# Mutating a nanobody against a glutaredoxin family protein

We start with a nanobody whose CDR1, CDR2 and framework rest against a glutaredoxin family protein from a Chloroflexota bacterium.

Target sequence: MAEIRGYVEGSHAEHEVLLYALSTCIWCRKTRQFLESEGVAFKFVYVDLVDPEERKAIRKHIRQFSDRMAFPTLIVDDEKCIVGVKPDAIKARLGL

Starting nanobody: EVQLVESGGGLVQAGGSLRLSCVASGITSSLFNMAWYRQPPGNERDWVATIIGRPTLYADSVKGRFTVSRDNAKNTLYLQMNSLEPEDTATYYCWDGTRNIWGQGTLVTVSS

In silico complex, binder last:
């Protein structure tokens, strides 16, 4: 059974971390695994599994930060977007 | 164990306002990854809004008229509905997306 969205607990919860992912994307899995290994608390949504109207709204949300509709997309504090598998950028943004 | 109870539904004239409440029991942290859905009479359940921490996402049909807010001290999620239209008539449900738990619903009827 595929999880559509959820929350992963972690000791590092200083920032609001939201992962937009696709359920079949290996790069999204790598990013999720990295967040988990660093102990980051984060929310995730598998965009391909949500209702079509909600998916449309998510795409609008991503476009606020990025011209690309690419996954994974990490949104931090609703202020900054990190697209792709970028562990160094993620660590720098979260102060890890 | 988490339970969700919606309230605040009723009959309102078109152009009016209502505020729905969703009280969550068994949650002591901030309310996040939660959504409002609605089921118009004789139709399937439609997505209305999702709150994901700071961002709140809205269906196009309600954007600008509906606002989600929360009161963590009361474990309550709110849906403020303004400029109501007859097409907003539905049973409104609160959903906890983290735990996949639904409330029982509250009926909103908007008369023209």
């Amino acid at each position: 059974m595929a999880e559509i969205r959820g929350y992963v607990e972690g000791s590092h919860a200083e920032h609001e971390v939201l992962l937009y992912a696709l359920s079949t994307c290996i790069w999204c899995r790598k990013t999720r695994q990295f967040l988990e290994s660093e102990g980051v608390a984060f929310k995730f949504v598998y965009v391909d599994l949500v209702d079509p109207e909600e998916r449309k709204a998510i795409r609008k949300h991503i476009r606020q930060f990025s011209d690309r509709m690419a996954f994974p997309t990490l949104i931090v504090d609703d202020e900054k977007c990190i697209v792709g598998v970028k562990p160094d950028a993620i660590k720098a943004r979260l102060g890890l | 164990e988490v339970q969700l109870v919606e309230s605040g539904g009723g009959l309102v004239q078109a152009g009016g306002s209502l505020r729905l409440s969703c009280v969550a029991s068994g949650i002591t942290s901030s309310l996040f990854n939660m959504a409002w859905y609605r089921q118009p009479p004789g139709n399937e359940r439609d997505w209305v809004a999702t709150i994901i921490g700071r961002p709140t996402l809205y269906a196009d049909s309600v954007k600008g008229r509906f606002t989600v807010s929360r009161d963590n001290a009361k474990n309550t999620l709110y849906l403020q509905m303004n400029s109501l239209e007859p097409e907003d008539t539905a049973t409104y449900y609160c959903w906890d997306g983290t735990r996949n738990i639904w409330g029982q619903g509250t009926l909103v009827t908007v008369s023209s």

Every structure and change in binding here comes from prediction, not measurement. Numbering runs sequentially along each chain, without an antibody scheme.

CDR1 lies on the target's strands at R5, G6, Y7 and K43. CDR2 spans the target's L18, its loop residues E16, D77 and D78, and the helical surface from E54 to H61, which the framework also meets. Each trial mutates the nanobody and is compared with the parent sequence, the best design so far.

## Trial 1: R54L

R54, in CDR2, forms salt bridges with the target's E16 and D77 and lies against its D78. With leucine here, predicted binding is essentially unchanged, and the parent sequence stays. Leucine loses the salt bridges but still touches all three acids and keeps a backbone hydrogen bond to E16, so the charge seems dispensable.

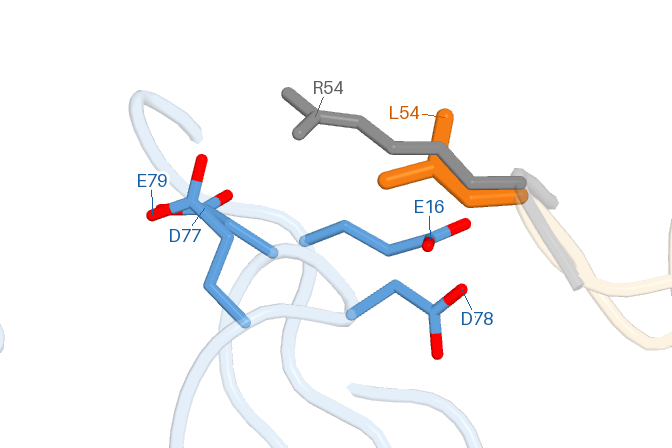
R54L beside target E16, D77, D78 and E79, with the old side chain gray, the new one orange and target residues blue. Each close-up shows one of several predicted models, with close polar atoms joined by dashes; the discussion ignores those that don't recur across predictions.

## Trial 2: F32L and R54F

F32, in CDR1, rests on the target's Y7 and K43, while R54 engages the acidic loops. The double mutant is expected to be a weaker binder and is set aside. Of those partners, L32 retains only Y7, and F54 only E16, without the hydrogen bond. Both sites lose contact, so we cannot blame either alone.

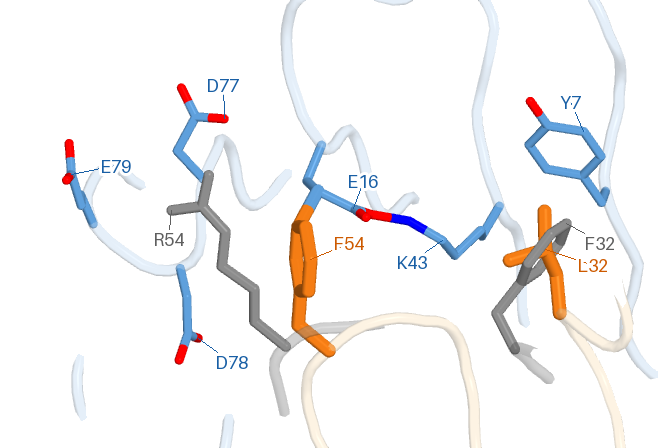
F32L and R54F with target Y7, E16, K43, D77, D78 and E79.

## Trial 3: G53F

G53, in CDR2, just grazes the target's E16 and K43. With phenylalanine, the modelled interaction gets weaker, so glycine stays. The ring reaches the target's E16, V17, L18 and K43, but nanobody N33 and R54 lose hydrogen bonds to the target's G6 and E16. The added contact may come at the cost of displacing the loops.

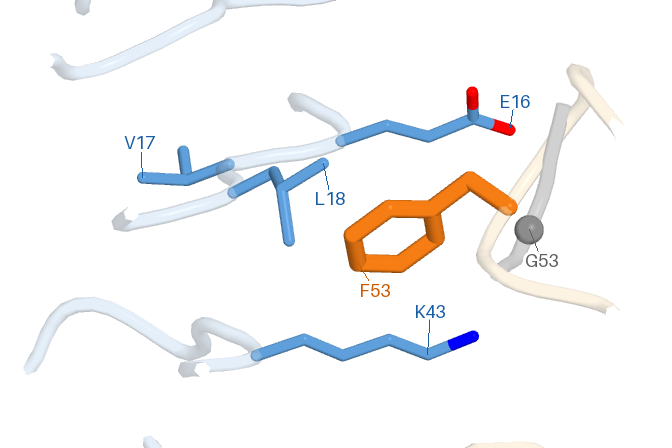
G53F among target E16, V17, L18 and K43.

## Trial 4: G53A

Now the same glycine, with its faint contacts, gains just a methyl group. This is predicted to weaken binding too, and is dropped. Alanine brushes the target's E16 and K43 much as glycine does, so contacts offer no explanation. Perhaps the loop needs a backbone shape that glycine adopts most easily.

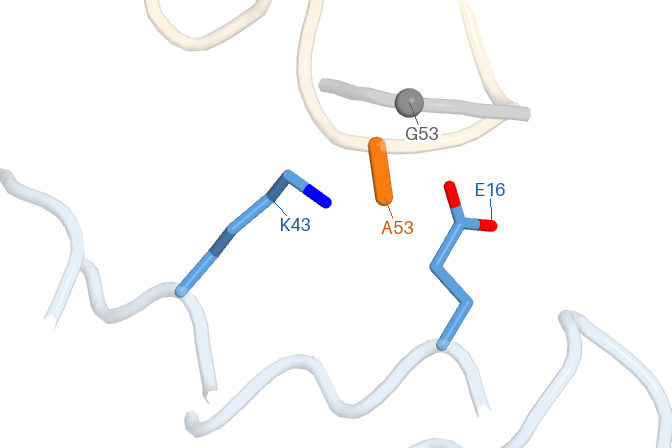
G53A near target E16 and K43.

## Trial 5: P55I

P55, in CDR2, sits against the target's H61 and D78. Isoleucine is predicted to stabilize the complex and enters the parent sequence. It keeps both contacts and adds the target's L18, a natural partner for a branched hydrocarbon. Nanobody N33 also gains hydrogen bonds to the target's R5 and the backbone of its F44, suggesting a better fit beyond the mutated site.

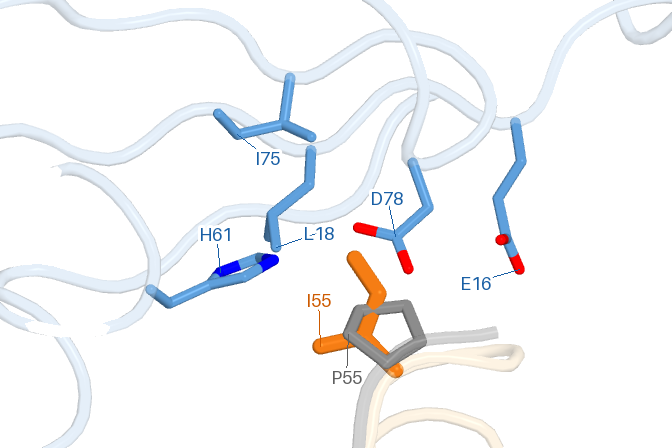
P55I with target E16, L18, H61, I75 and D78.

## Trial 6: A35E

A35, in CDR1, makes only marginal contact with the target's R5. With glutamate, the modelled interface deteriorates sharply, and we keep alanine. The variant has no reliably predicted placement. An acid near arginine looks attractive, but there may be too little room for a long, charged side chain.

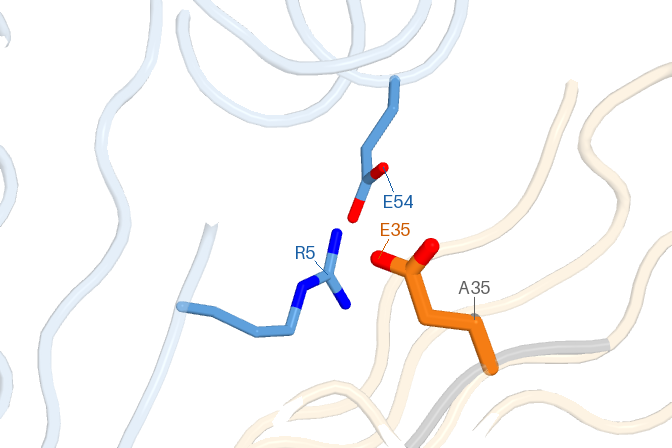
A35E laid onto the parent's pose, beside target R5 and E54.

## Trial 7: R54Y

In the current parent sequence, nanobody R54 holds the target's E16 by a salt bridge and a backbone hydrogen bond. The tyrosine variant is expected to be a much weaker binder, so arginine remains. Tyrosine touches E16 but makes neither bond, and nanobody N33 loses its two new hydrogen bonds. Since leucine was tolerated earlier, the rigid ring is a likelier cause than the missing charge.

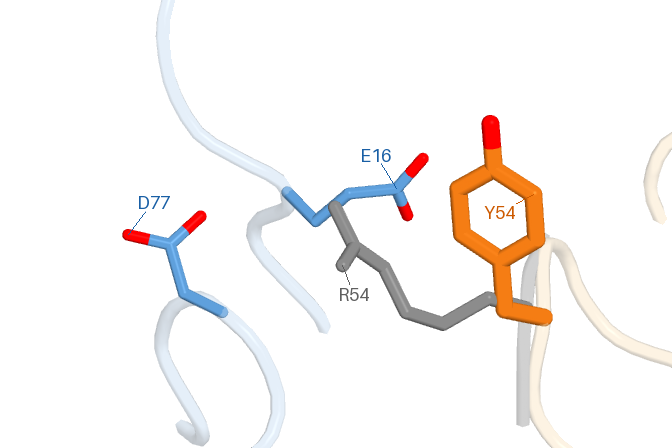
R54Y next to target E16 and D77.

## Trial 8: G53L and T98S

Nanobody G53 skims the target's E16 and K43, while T98, in CDR3, touches the target's G6 and hydrogen-bonds to the backbone of its R5. The pair is predicted to destabilize the complex and is discarded. L53 presses on E16 and K43, S98 makes only glancing contacts, and nanobody N33 and R54 each lose a hydrogen bond. Replacing the glycine could explain the result, leaving serine's share unknown.

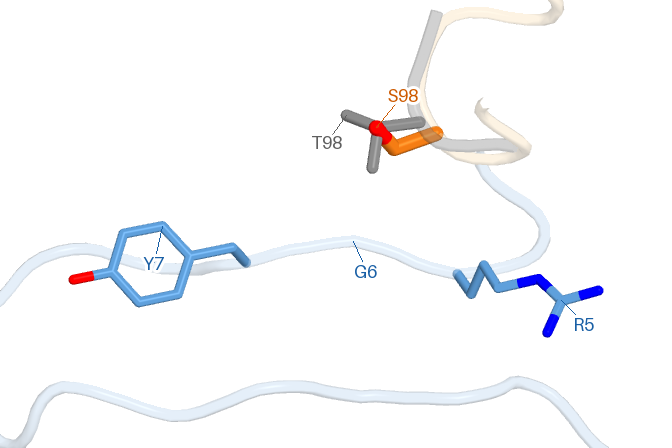
T98S with target R5, G6 and Y7.

## Trial 9: A59V

A59, in CDR2, leans on the target's E53. Valine leaves the modelled interaction about level, and the parent sequence stands. It touches the same glutamate, while nanobody N33 and D60 each lose a hydrogen bond. The extra bulk apparently finds nothing new to hold.

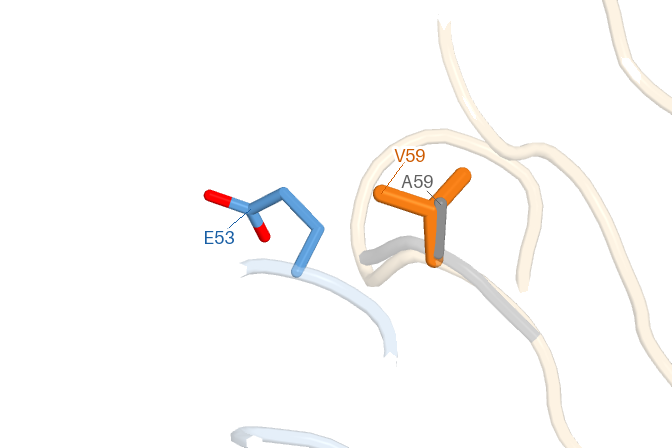
A59V beside target E53.

## Trial 10: T98V

Nanobody T98, which contacts the target's G6 and bonds to its R5 backbone, becomes the similarly shaped valine. The modelled interaction gets stronger, and we carry V98 forward. Valine still touches G6 but cannot make the side-chain hydrogen bond. No added contact explains the gain, though a methyl group may be easier to shield from water than a hydroxyl.

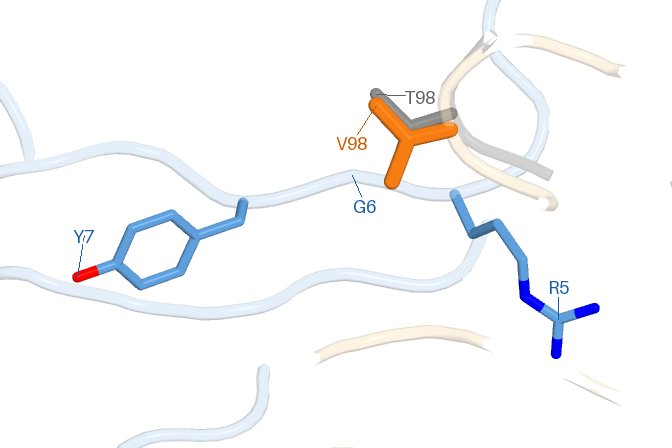
T98V with target R5, G6 and Y7.

## Trial 11: F32E and N100L

Nanobody F32 lies on the target's Y7 and K43, and N100, in CDR3, scarcely reaches the target's M1. Together, these mutations are predicted to strengthen binding, and both join the parent sequence. E32 keeps both neighbors and forms a salt bridge with K43, whereas L100 has no consistent partner. Nanobody T50 gains a hydrogen bond to the target's R5, and nanobody G97 pairs backbone to backbone with the target's I4. The salt bridge plausibly helps, but neither mutation is tested alone.

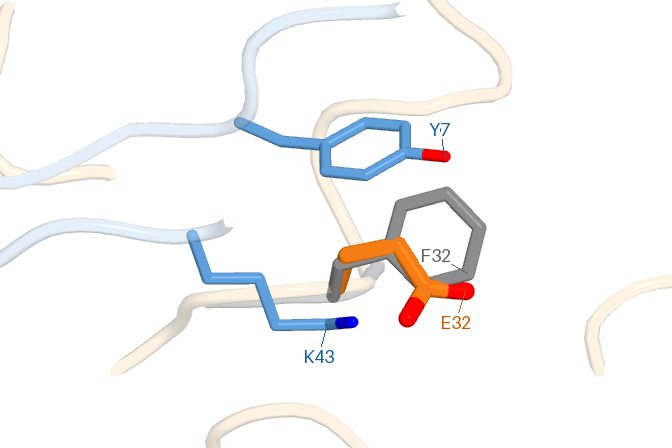
F32E with target Y7 and K43.

## Trial 12: G97N

G97, in CDR3, makes that backbone hydrogen bond with the target's I4. Asparagine is predicted to destabilize the complex severely and is not kept. No dependable binding arrangement emerges. Such a close approach of two backbones may leave no space for a side chain.

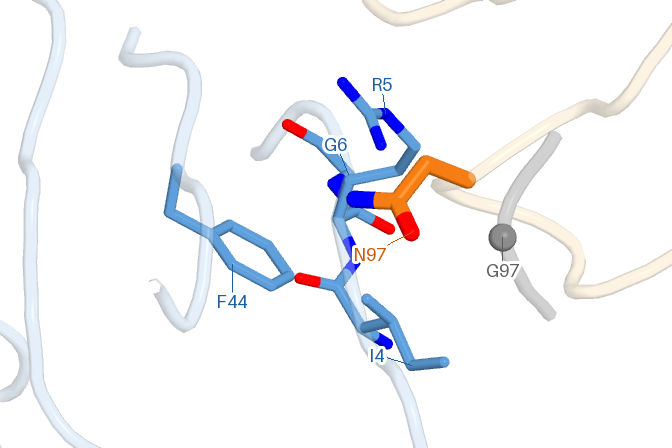
G97N laid onto the parent's pose, with target I4, R5, G6 and F44.

## Trial 13: E32I and W95Y

Nanobody E32 touches the target's Y7 and pairs with its K43, while W95, in CDR3, covers the target's I4. With both replaced, the modelled interaction gets far weaker, so the parent sequence holds. I32 keeps its neighbors but loses the salt bridge, and Y95 leaves I4, merely brushing the target's R5. Nanobody R54 and G97 also lose their backbone hydrogen bonds. Lost charge, a smaller ring or both could be responsible.

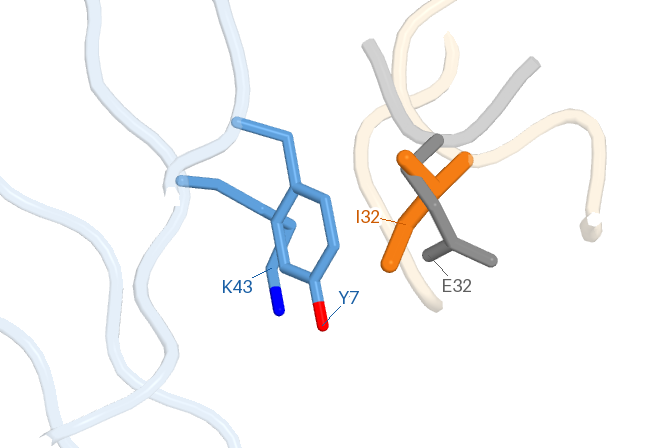
E32I with target Y7 and K43.

## Trial 14: S29F

S29, in CDR1, touches the target's Y7. Phenylalanine makes little difference to predicted binding and is not adopted. Its ring finds no lasting contact. CDR3 gains some packing but loses its backbone bond to the target's I4, and these shifts may roughly cancel.

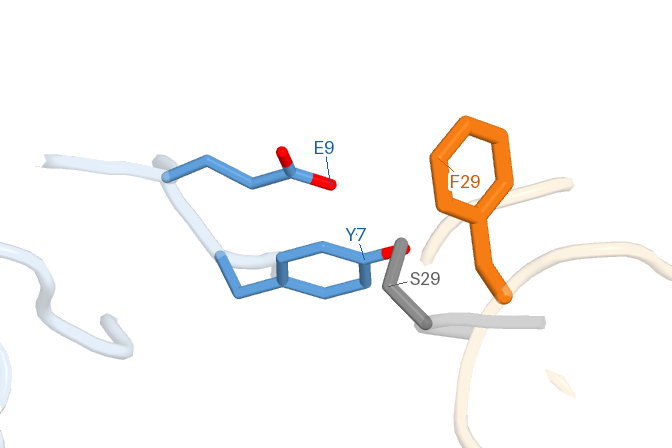
S29F near target Y7 and E9.

## Trial 15: N33H

N33, in CDR1, hydrogen-bonds to the target's R5 and to the backbone of its G6 and F44. With histidine, the modelled interface deteriorates, and asparagine stays. Of the three bonds, only the one to G6 survives, and nanobody T50 also loses its bond to R5. The compact amide probably fits this network better than a ring does.

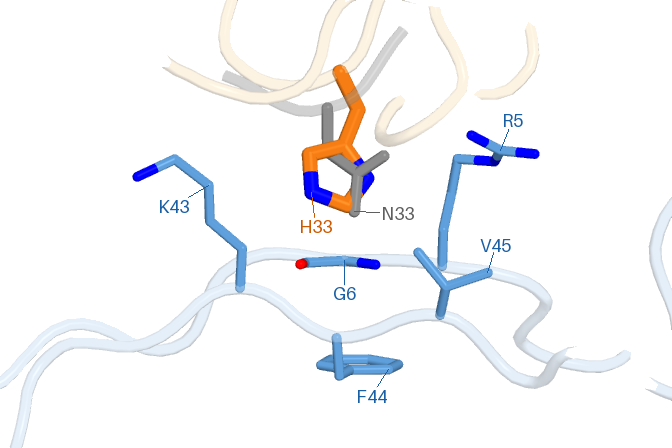
N33H among target R5, G6, K43, F44 and V45.

## Trial 16: L57N

L57, in CDR2, nestles against the target's helical I58 and H61. Asparagine is predicted to weaken binding greatly, so we retain leucine. The variant cannot be placed on the target with confidence. The two side chains are similar in size, which suggests that this patch needs leucine's hydrophobic character.

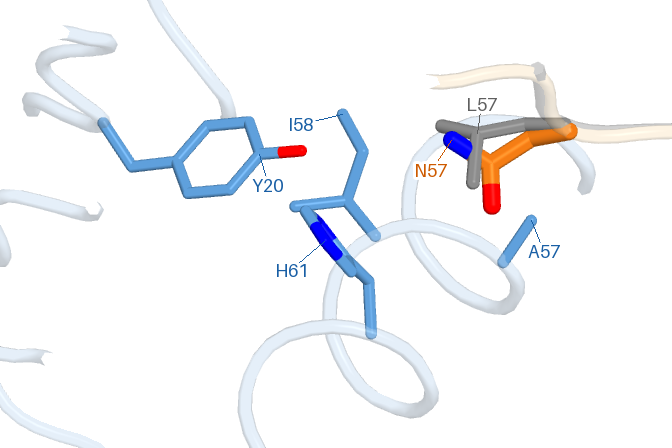
L57N laid onto the parent's pose, with target Y20, A57, I58 and H61.

## The resulting design

The best design carries F32E, P55I, T98V and N100L. It is expected to be a much stronger binder than the start, and its interface is predicted with confidence.

Final nanobody: EVQLVESGGGLVQAGGSLRLSCVASGITSSLENMAWYRQPPGNERDWVATIIGRITLYADSVKGRFTVSRDNAKNTLYLQMNSLEPEDTATYYCWDGVRLIWGQGTLVTVSS

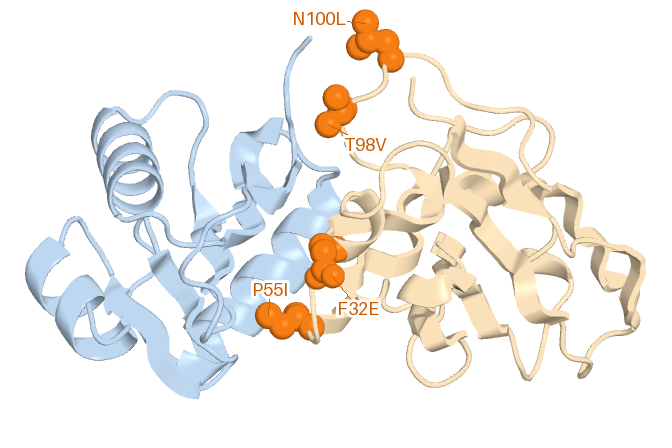
The whole final complex, with the target pale blue, the nanobody pale orange and side chains that differ from the start as orange spheres.

## What this target wants

Against the target's L18, I58 and H61, the predictions favor aliphatic side chains, represented by nanobody I55 and L57. Beside them, nanobody I52 touches the target's L18 and K43, and framework W47 covers the helix, although neither is varied here.

Along the target's strands, they favor nanobody N33 for its hydrogen bonds, and valine over threonine at position 98. An acid at position 32 facing the target's K43 and tryptophan at 95 over its I4 also look useful, though both are tested only in paired mutations.

The predictions favor keeping glycine at nanobody positions 53 and 97 and alanine over glutamate at 35. Position 54 accepts arginine or leucine, while aromatic rings there are best avoided, as is a polar amide at 57. Extra bulk at 29 or 59 brings no predicted benefit. Overall, the favored designs add hydrophobic contact where there is room and preserve the hydrogen bonds to the target's R5, G6 and E16.